The target is a BLUF domain-containing protein from an unclassified Brevundimonas.

Target sequence: MLYRVLLVSETVGATGRTAASVAAILGVAEYNNRRDHVGAVLLFHEGQAAQMLEGARVDLDRLIERQSRDGRHSGLRVVDDRPISHRRVTEPMRLNRLSADAAAERLAGRRLDELSAPELESLLCCDELRASRAA

Starting minibinder, 79 residues: SIIEELLAEARAMSPKKRKRLFKEVRKFVKKNKLISEKDLKSSESVADIVKYAKKNEAAAFFVLFFVGFKLEELALEPD

Modelled complex:
């Protein structure tokens, strides 16, 4: 049985703000998630990180526990956790990004942790925000 | 793109740190056989290594991870 989990956390220091930090995170996530058959989307915005994870219960629980101990962020919160019948994300790690214009439109001044679960899922599922590797 | 930004951050470092970064990335790439020996011999910068690594998606991720990791490590050192 597959699940989808939405997470939000506060980034620490330069995490998410520099390309170096993002590249390091994407590399580790790609390796771990490919091994564990986890699909994932990551988005950083103004000191926060949001994630959508898809996979088997055991693999997601292990990943979330590992992330809860990761010093690159704090205050990891599960926004939504539910069973699914099919995947929306097949990549081990996809990066989404918000331009200034997209952030103004979609967030209207709100922080990522102020979005409802449906709003956060919409943001993370948005293909037009994809920034992974293709460029 | 994240790659272009990463390379811009690498170029902004001191000449000493840029040389050290290149040496370490080259060593990592060679040890793990992430690009061909021919391509490695043709590489004169981290940008060259990243360009060649993009031929293989998994290799590109490992190279980007290591470059990101080393940039963060070097940023903590005095110039």
């Amino acid at each position: 049985m597959l699940y989808r989990v939405l997470l939000v956390s506060e980034t620490v220091g330069a995490t998410g703000r520099t390309a170096a930090s993002v590249a390091a995170i994407l590399g580790v996530a790609e390796y771990n998630n490919r091994r564990d058959h986890v699909g994932a989307v990551l988005l950083f915005h103004e000191g926060q990180a949001a994630q959508m994870l898809e996979g088997a219960r055991v693999d997601l629980d292990r990943l979330i526990e590992r992330q809860s101990r990761d010093g690159r962020h704090s205050g990891l919160r599960v926004v939504d956790d539910r069973p699914i019948s099919h995947r929306r994300v097949t990549e081990p790690m996809r990066l989404n990004r918000l331009s200034a214009d997209a952030a103004a439109e979609r967030l209207a001044g709100r922080r990522l942790d102020e979005l409802s679960a449906p709003e956060l899922e919409s943001l993370l599922c948005c293909d037009e925000l994809r920034a992974s590797r293709a460029a | 793109s994240i790659i272009e930004e990463l390379l811009a951050e690498a170029r902004a470092m001191s000449p000493k740190k840029r040389k050290r970064l290149f040496k370490e990335v080259r060593k990592f790439v060679k040890k793990n056989k992430l690009i061909s020996e021919k391509d490695l011999k043709s590489s004169e910068s981290v940008a060259d290594i990243v360009k060649y690594a993009k031929k293989n998606e998994a290799a590109a991720f490992f190279v980007l991870f290591f470059v990101g990791f080393k940039l963060e490590e070097l940023a903590l050192e005095p110039d």

Every binding outcome here is inferred from computed structures, and nothing has been measured.

## Round 1: L71R

What does L71R do to the binder's predicted affinity? It reduces it sharply, so the starting design remains the template, the best design so far.

L71, on the binder's fifth helix, rests against target A20. With arginine there, the binder has no reliable modelled position on the target. A long, charged side chain probably makes a poor partner for alanine's small, nonpolar methyl group.

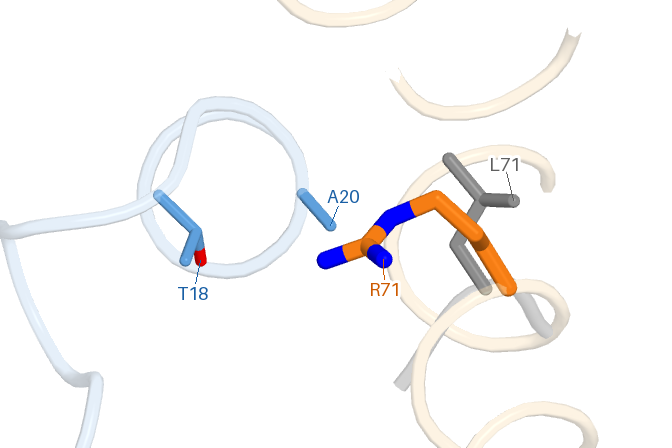
L71R laid onto the earlier design's pose, with the old side chain in gray, the new one in orange, and target T18 and A20 in blue. The close-ups each come from a single predicted structure, whose polar contacts are dashed; a bond that most other predictions lack is treated as absent in the text.

## Round 2: S1Q

Is the S1Q variant predicted to bind worse than the template? Yes, it is worse, and the substitution is dropped.

S1 sits in a loop at the binder's N-terminus and only grazes target A135. With glutamine, the placement of the whole binder becomes uncertain. So faint an original contact doesn't explain the loss.

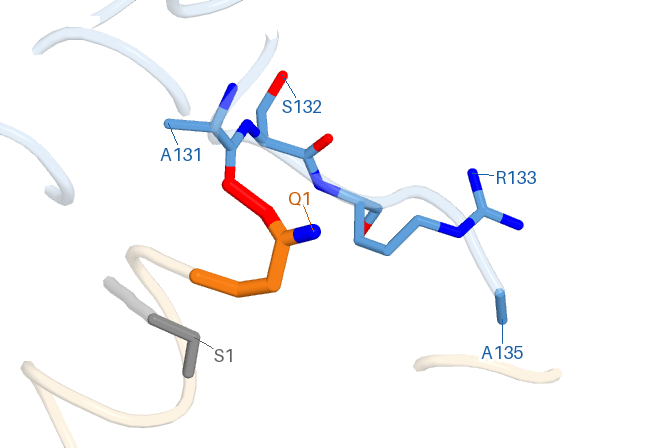
S1Q with target A131, S132, R133 and A135.

## Round 3: F65G

Does F65G reduce the binder's predicted affinity? No, it raises it greatly, and this variant becomes the template.

F65, on the binder's fifth helix, lies against target A24, G27 and V28, whereas glycine just brushes target A23, A24 and G27. Other contacts shift too: binder K54 picks up target A134, and binder F61 trades target R133 for L26. Removing an aromatic ring usually sacrifices useful packing, but this one may have been propping the two helices apart.

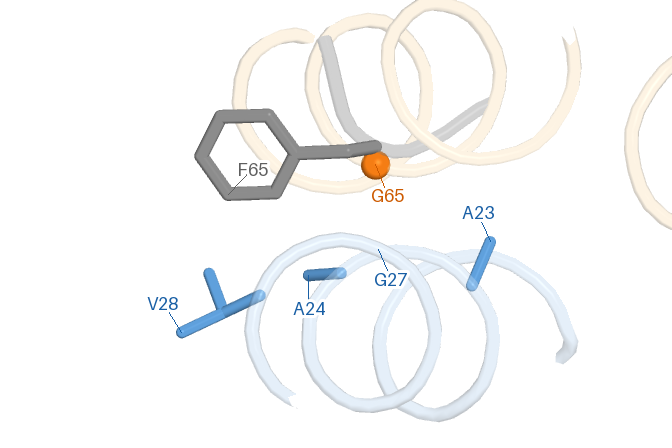
F65G with target A23, A24, G27 and V28.

## Round 4: F61L

Will the target be bound less tightly after F61L? Yes, the prediction is for looser binding, so F61 stays.

From the binder's fifth helix, phenylalanine reaches both L26 and E30 on the target. Leucine keeps only the E30 contact. It is still hydrophobic, but it seems to lack the reach of the broad, flat ring.

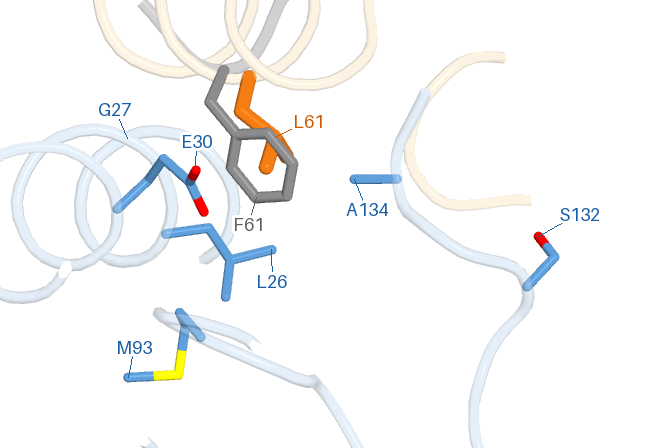
F61L with target residues including L26, E30 and M93.

## Round 5: E9L

Does the E9L variant bind less or more avidly than the template? Far less avidly, according to the prediction, and it is set aside.

E9, on the binder's first helix, touches target T18 and A19 and hydrogen-bonds to the backbone of A19 and A20. Those alanines begin a target helix, where exposed backbone NH groups welcome a carboxylate. Leucine's side chain cannot accept hydrogen bonds, which may be why no convincing complex emerges.

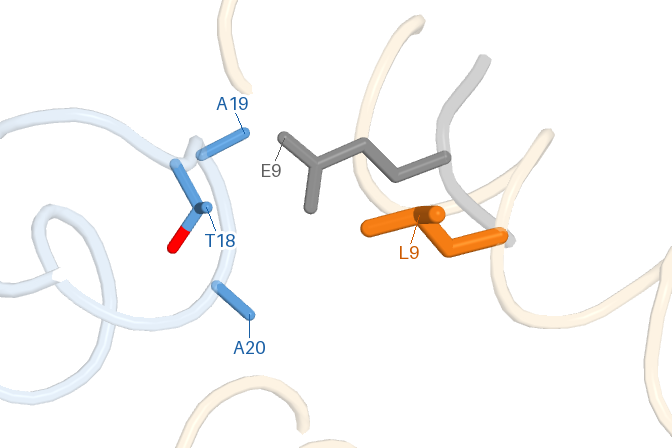
E9L with target T18, A19 and A20.

## Round 6: F69K

What does F69K do to predicted affinity? It raises it, and F69K joins F65G in the template.

At this position on the binder's fifth helix, phenylalanine and lysine both only skim target A24, so the contacts don't account for the gain. One possibility is that a site at the edge of the interface suits a water-loving side chain better than an oily ring.

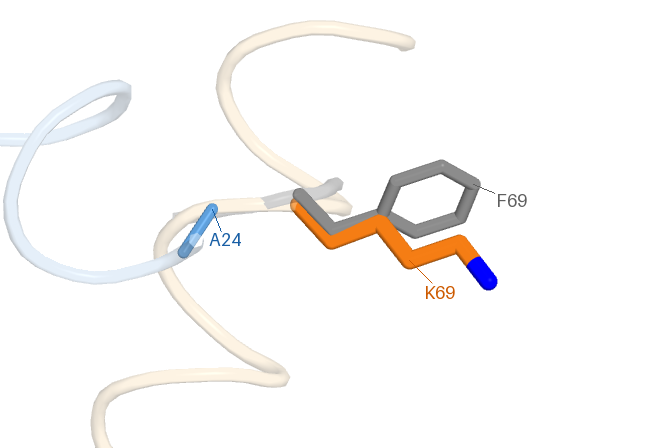
F69K beside target A24.

## Round 7: E9M

Is the E9M variant expected to bind worse than the template? Yes, it is, so the binder keeps E9.

Methionine lies against target A19 and A20, but glutamate's hydrogen bonds to their backbone are gone. A flexible, nonpolar chain can apparently fit here, yet its packing doesn't seem to repay the lost polar bonds.

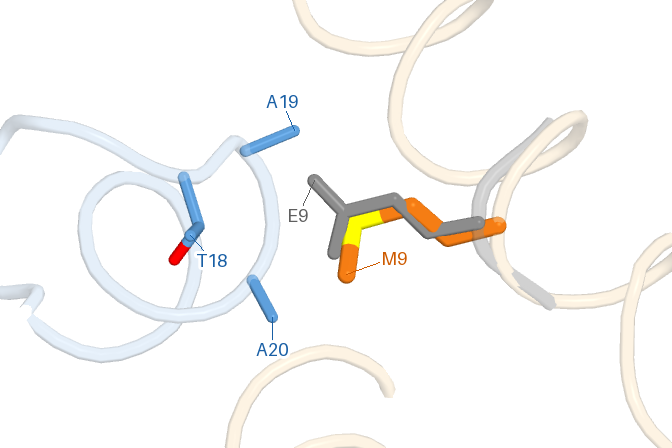
E9M with target T18, A19 and A20.

## Round 8: K54L

Does K54L reduce the binder's computed affinity? No, it leaves it about as it is, and the template is unchanged.

K54, on the binder's fourth helix, leans on A134 in the target's C-terminal tail. Leucine makes no consistent contact with the target. Since losing that touch costs so little, it probably contributes little to begin with.

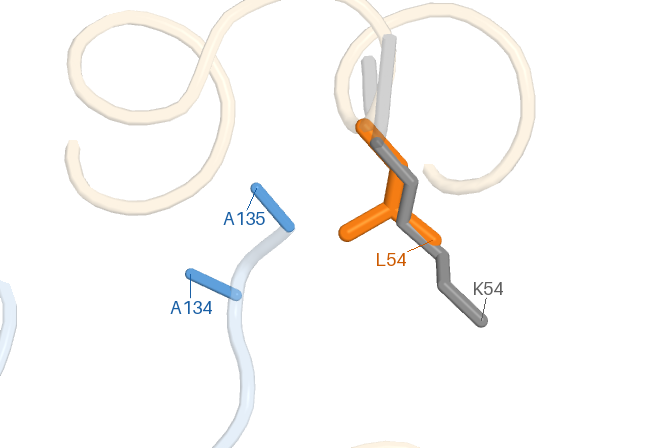
K54L with target A134 and A135.

## Round 9: E9P

Will the target be held less tightly after E9P? Yes, predicted binding is much weaker, and E9 stays again.

Proline gives up the hydrogen bonds to target A19 and A20 and finds no lasting contact in return. It also lacks the backbone NH that a helix relies on, so it may distort the binder's first helix as well.

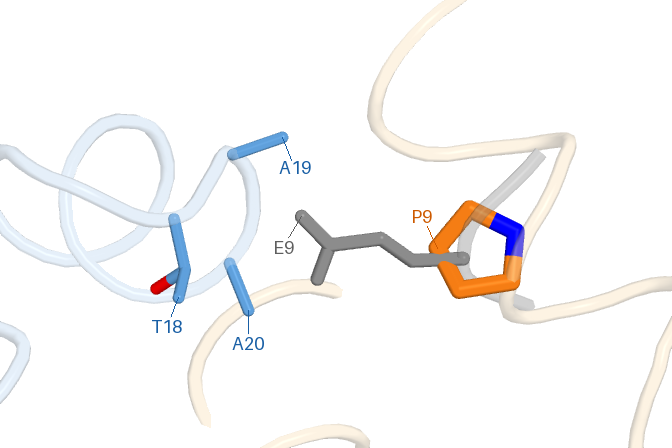
E9P with target T18, A19 and A20.

## Round 10: G68L

Is the G68L variant predicted to bind less or more avidly than the template? Much less avidly, so it is not carried forward.

G68, on the binder's fifth helix, lightly touches target A20, A23 and A24. With leucine, the modelled binder finds no dependable seat. Light contact at a glycine can mean either a gap to fill or helices too close to admit a side chain, and this result suggests the latter.

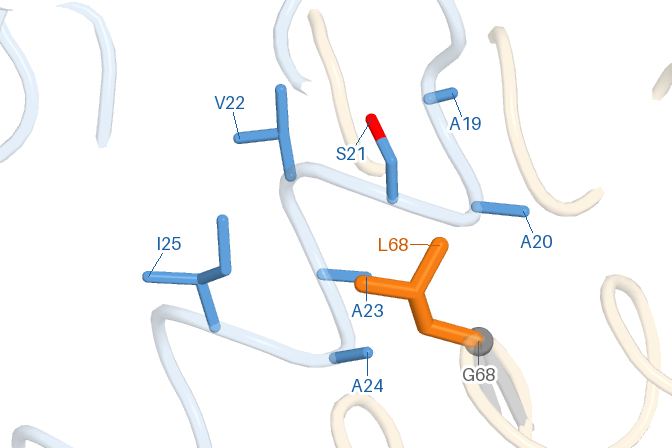
G68L laid onto the earlier design's pose, with target A19 through I25.

## Round 11: E5L

What does E5L do to modelled affinity? It cuts it steeply, and the template keeps E5.

This glutamate on the binder's first helix forms a salt bridge with target R97. Leucine has no charge to offer the arginine and merely brushes target A19. The charge pair looks like an important anchor.

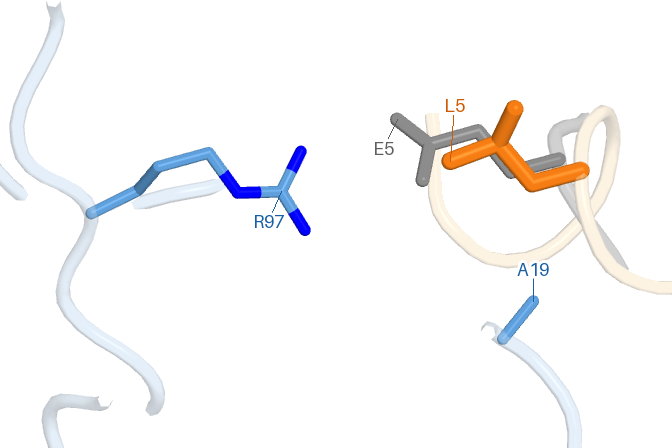
E5L with target A19 and R97.

## Round 12: L71W

Is the L71W variant worse at binding than the template? Yes, it is predicted to be far worse, so L71 remains.

Tryptophan meets target A20 just as leucine does, and binder E9 even gains a contact with target T18, so the contacts alone don't explain the drop. Taken with L71R, it suggests that this site prefers a moderately sized nonpolar side chain to a longer or bulkier one.

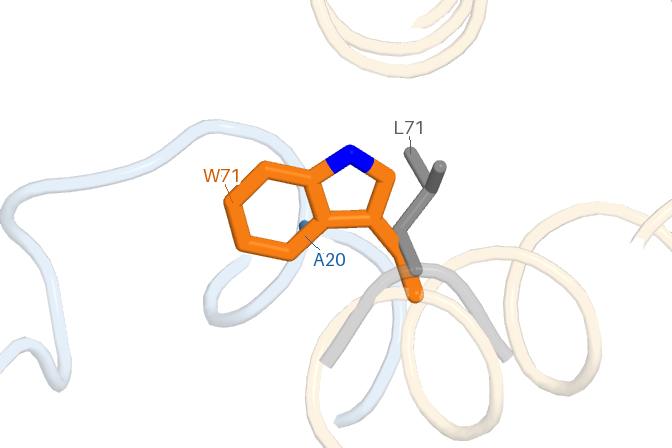
L71W beside target A20.

## Round 13: G68A

Does G68A reduce the binder's expected affinity? Yes, by a wide margin, and the glycine stays.

Alanine adds only a methyl group where binder G68 skims target A20, A23 and A24, yet the complex can no longer be modelled with confidence. Alanine generally stabilizes a helix better than glycine does, so crowding is a likelier cause than a weakened helix.

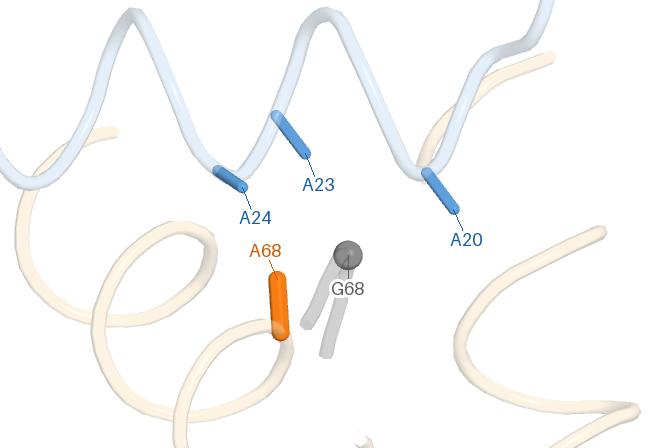
G68A with target A20, A23 and A24.

## Round 14: I2F

Will the target be bound less tightly after I2F? No, the prediction is for tighter binding, and I2F enters the template alongside F65G and F69K.

I2, at the start of the binder's first helix, contacts target A19 and V22. Phenylalanine keeps both and extends to A23 and L26 on the same target helix and L95 on a strand. Binder E9 also gains target T18, and binder F61 gains target M93. The larger ring appears to cover a hydrophobic patch that isoleucine only partly reaches.

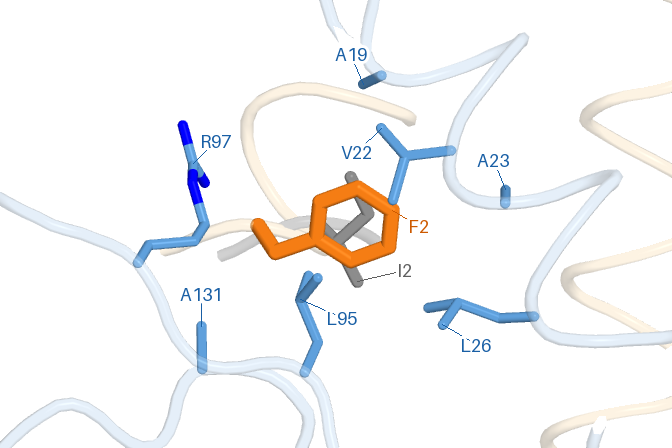
I2F with target residues including A19, V22, A23, L26 and L95.

## Round 15: G68N

Does the G68N variant bind less or more avidly than the template? Far less avidly in the prediction, so it is discarded.

Glycine's light contact with target A20, A23 and A24 again gives way to an uncertain arrangement. A polar side chain now fares as poorly as a large nonpolar one and a small one, which points to a lack of room at binder position 68.

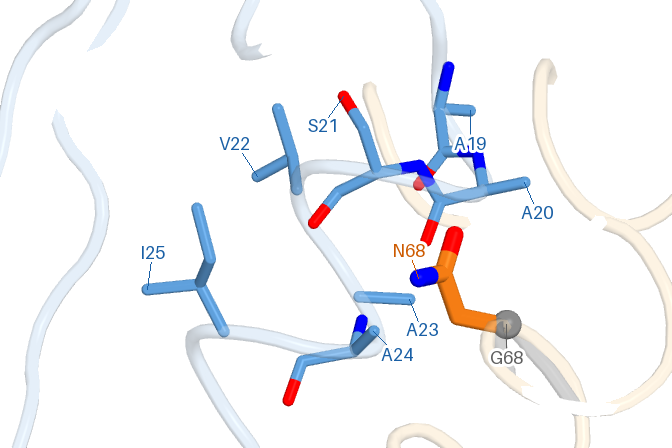
G68N laid onto the earlier design's pose, with target A19 through I25.

## Round 16: L6I

What does L6I do to predicted affinity? It reduces it, so L6 is kept.

L6, on the binder's first helix, nestles against target A19, A20 and A23, and isoleucine loses A20. Binder E9 also stops packing against target T18 and A19, while binder I3 picks up target A134. Isoleucine is the same size as leucine but branches closer to the backbone, which may nudge the helix out of its snug fit.

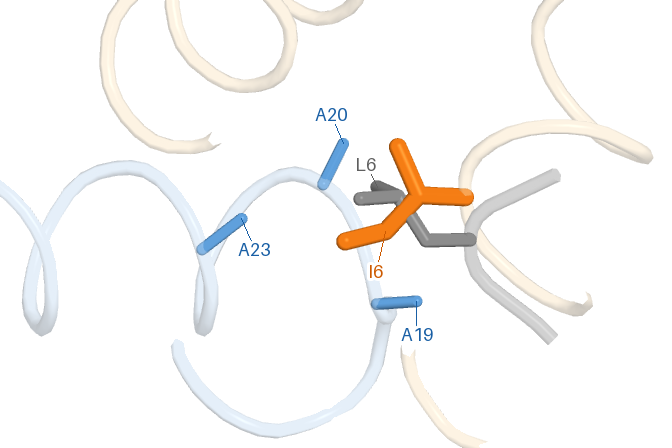
L6I with target A19, A20 and A23.

## Round 17: E57M

Is the E57M variant predicted to bind worse than the template? No, it is roughly equivalent, and the template stands.

E57, on the binder's fifth helix, lies near another negative charge, target E91. Methionine removes that pairing and makes only glancing contact with target R34. Relieving a repulsion might seem sure to help, but this one may already be well screened by water.

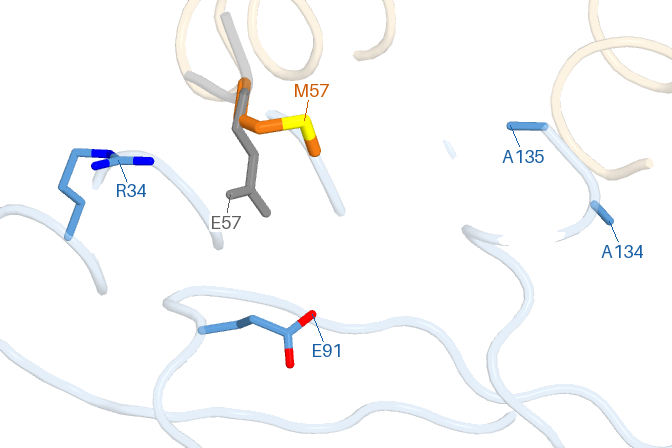
E57M with target R34, E91, A134 and A135.

## What this target wants from a binder

The best design carries I2F, F65G and F69K. It has a confidently modelled interface and is predicted to bind far better than the starting design.

Its sequence is: SFIEELLAEARAMSPKKRKRLFKEVRKFVKKNKLISEKDLKSSESVADIVKYAKKNEAAAFFVLGFVGKKLEELALEPD

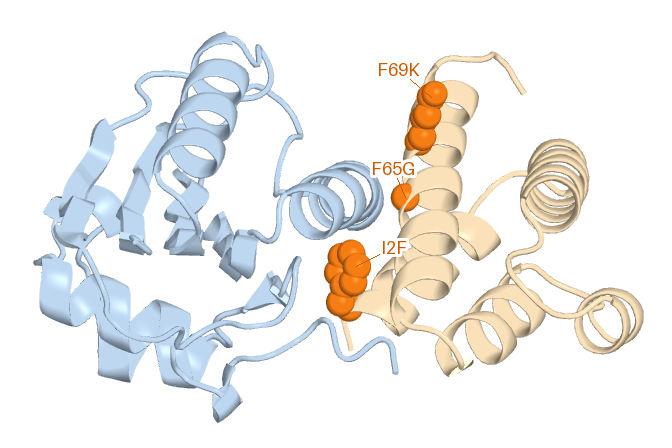
The whole final complex, with the target in pale blue, the binder in pale orange, and the I2F, F65G and F69K sites as orange spheres.

The predictions favor a binder that grips the target helix beginning at A19 with its own first and fifth helices. The first helix supplies the polar anchors: E5 pairs with target R97, and E9 hydrogen-bonds to the backbone of target A19 and A20. Nonpolar replacements are disfavored at both. Beside them, the predictions prefer phenylalanine at binder position 2, reaching target L26 and L95, and leucine over isoleucine at binder position 6.

On the binder's fifth helix, the predictions favor glycine at 65 and 68, facing the small residues of the target helix. A ring at 65 is best avoided, and at 68 even a methyl group is costly. Binder position 61 does better with phenylalanine than leucine, 69 with lysine than phenylalanine, and 71 with leucine than arginine or tryptophan.

Binder positions 54 and 57 each tolerate the one substitution tried. Binder F62 contacts target Y31, and binder E72 contacts target A20 and S21, but neither is varied here, so their importance remains open.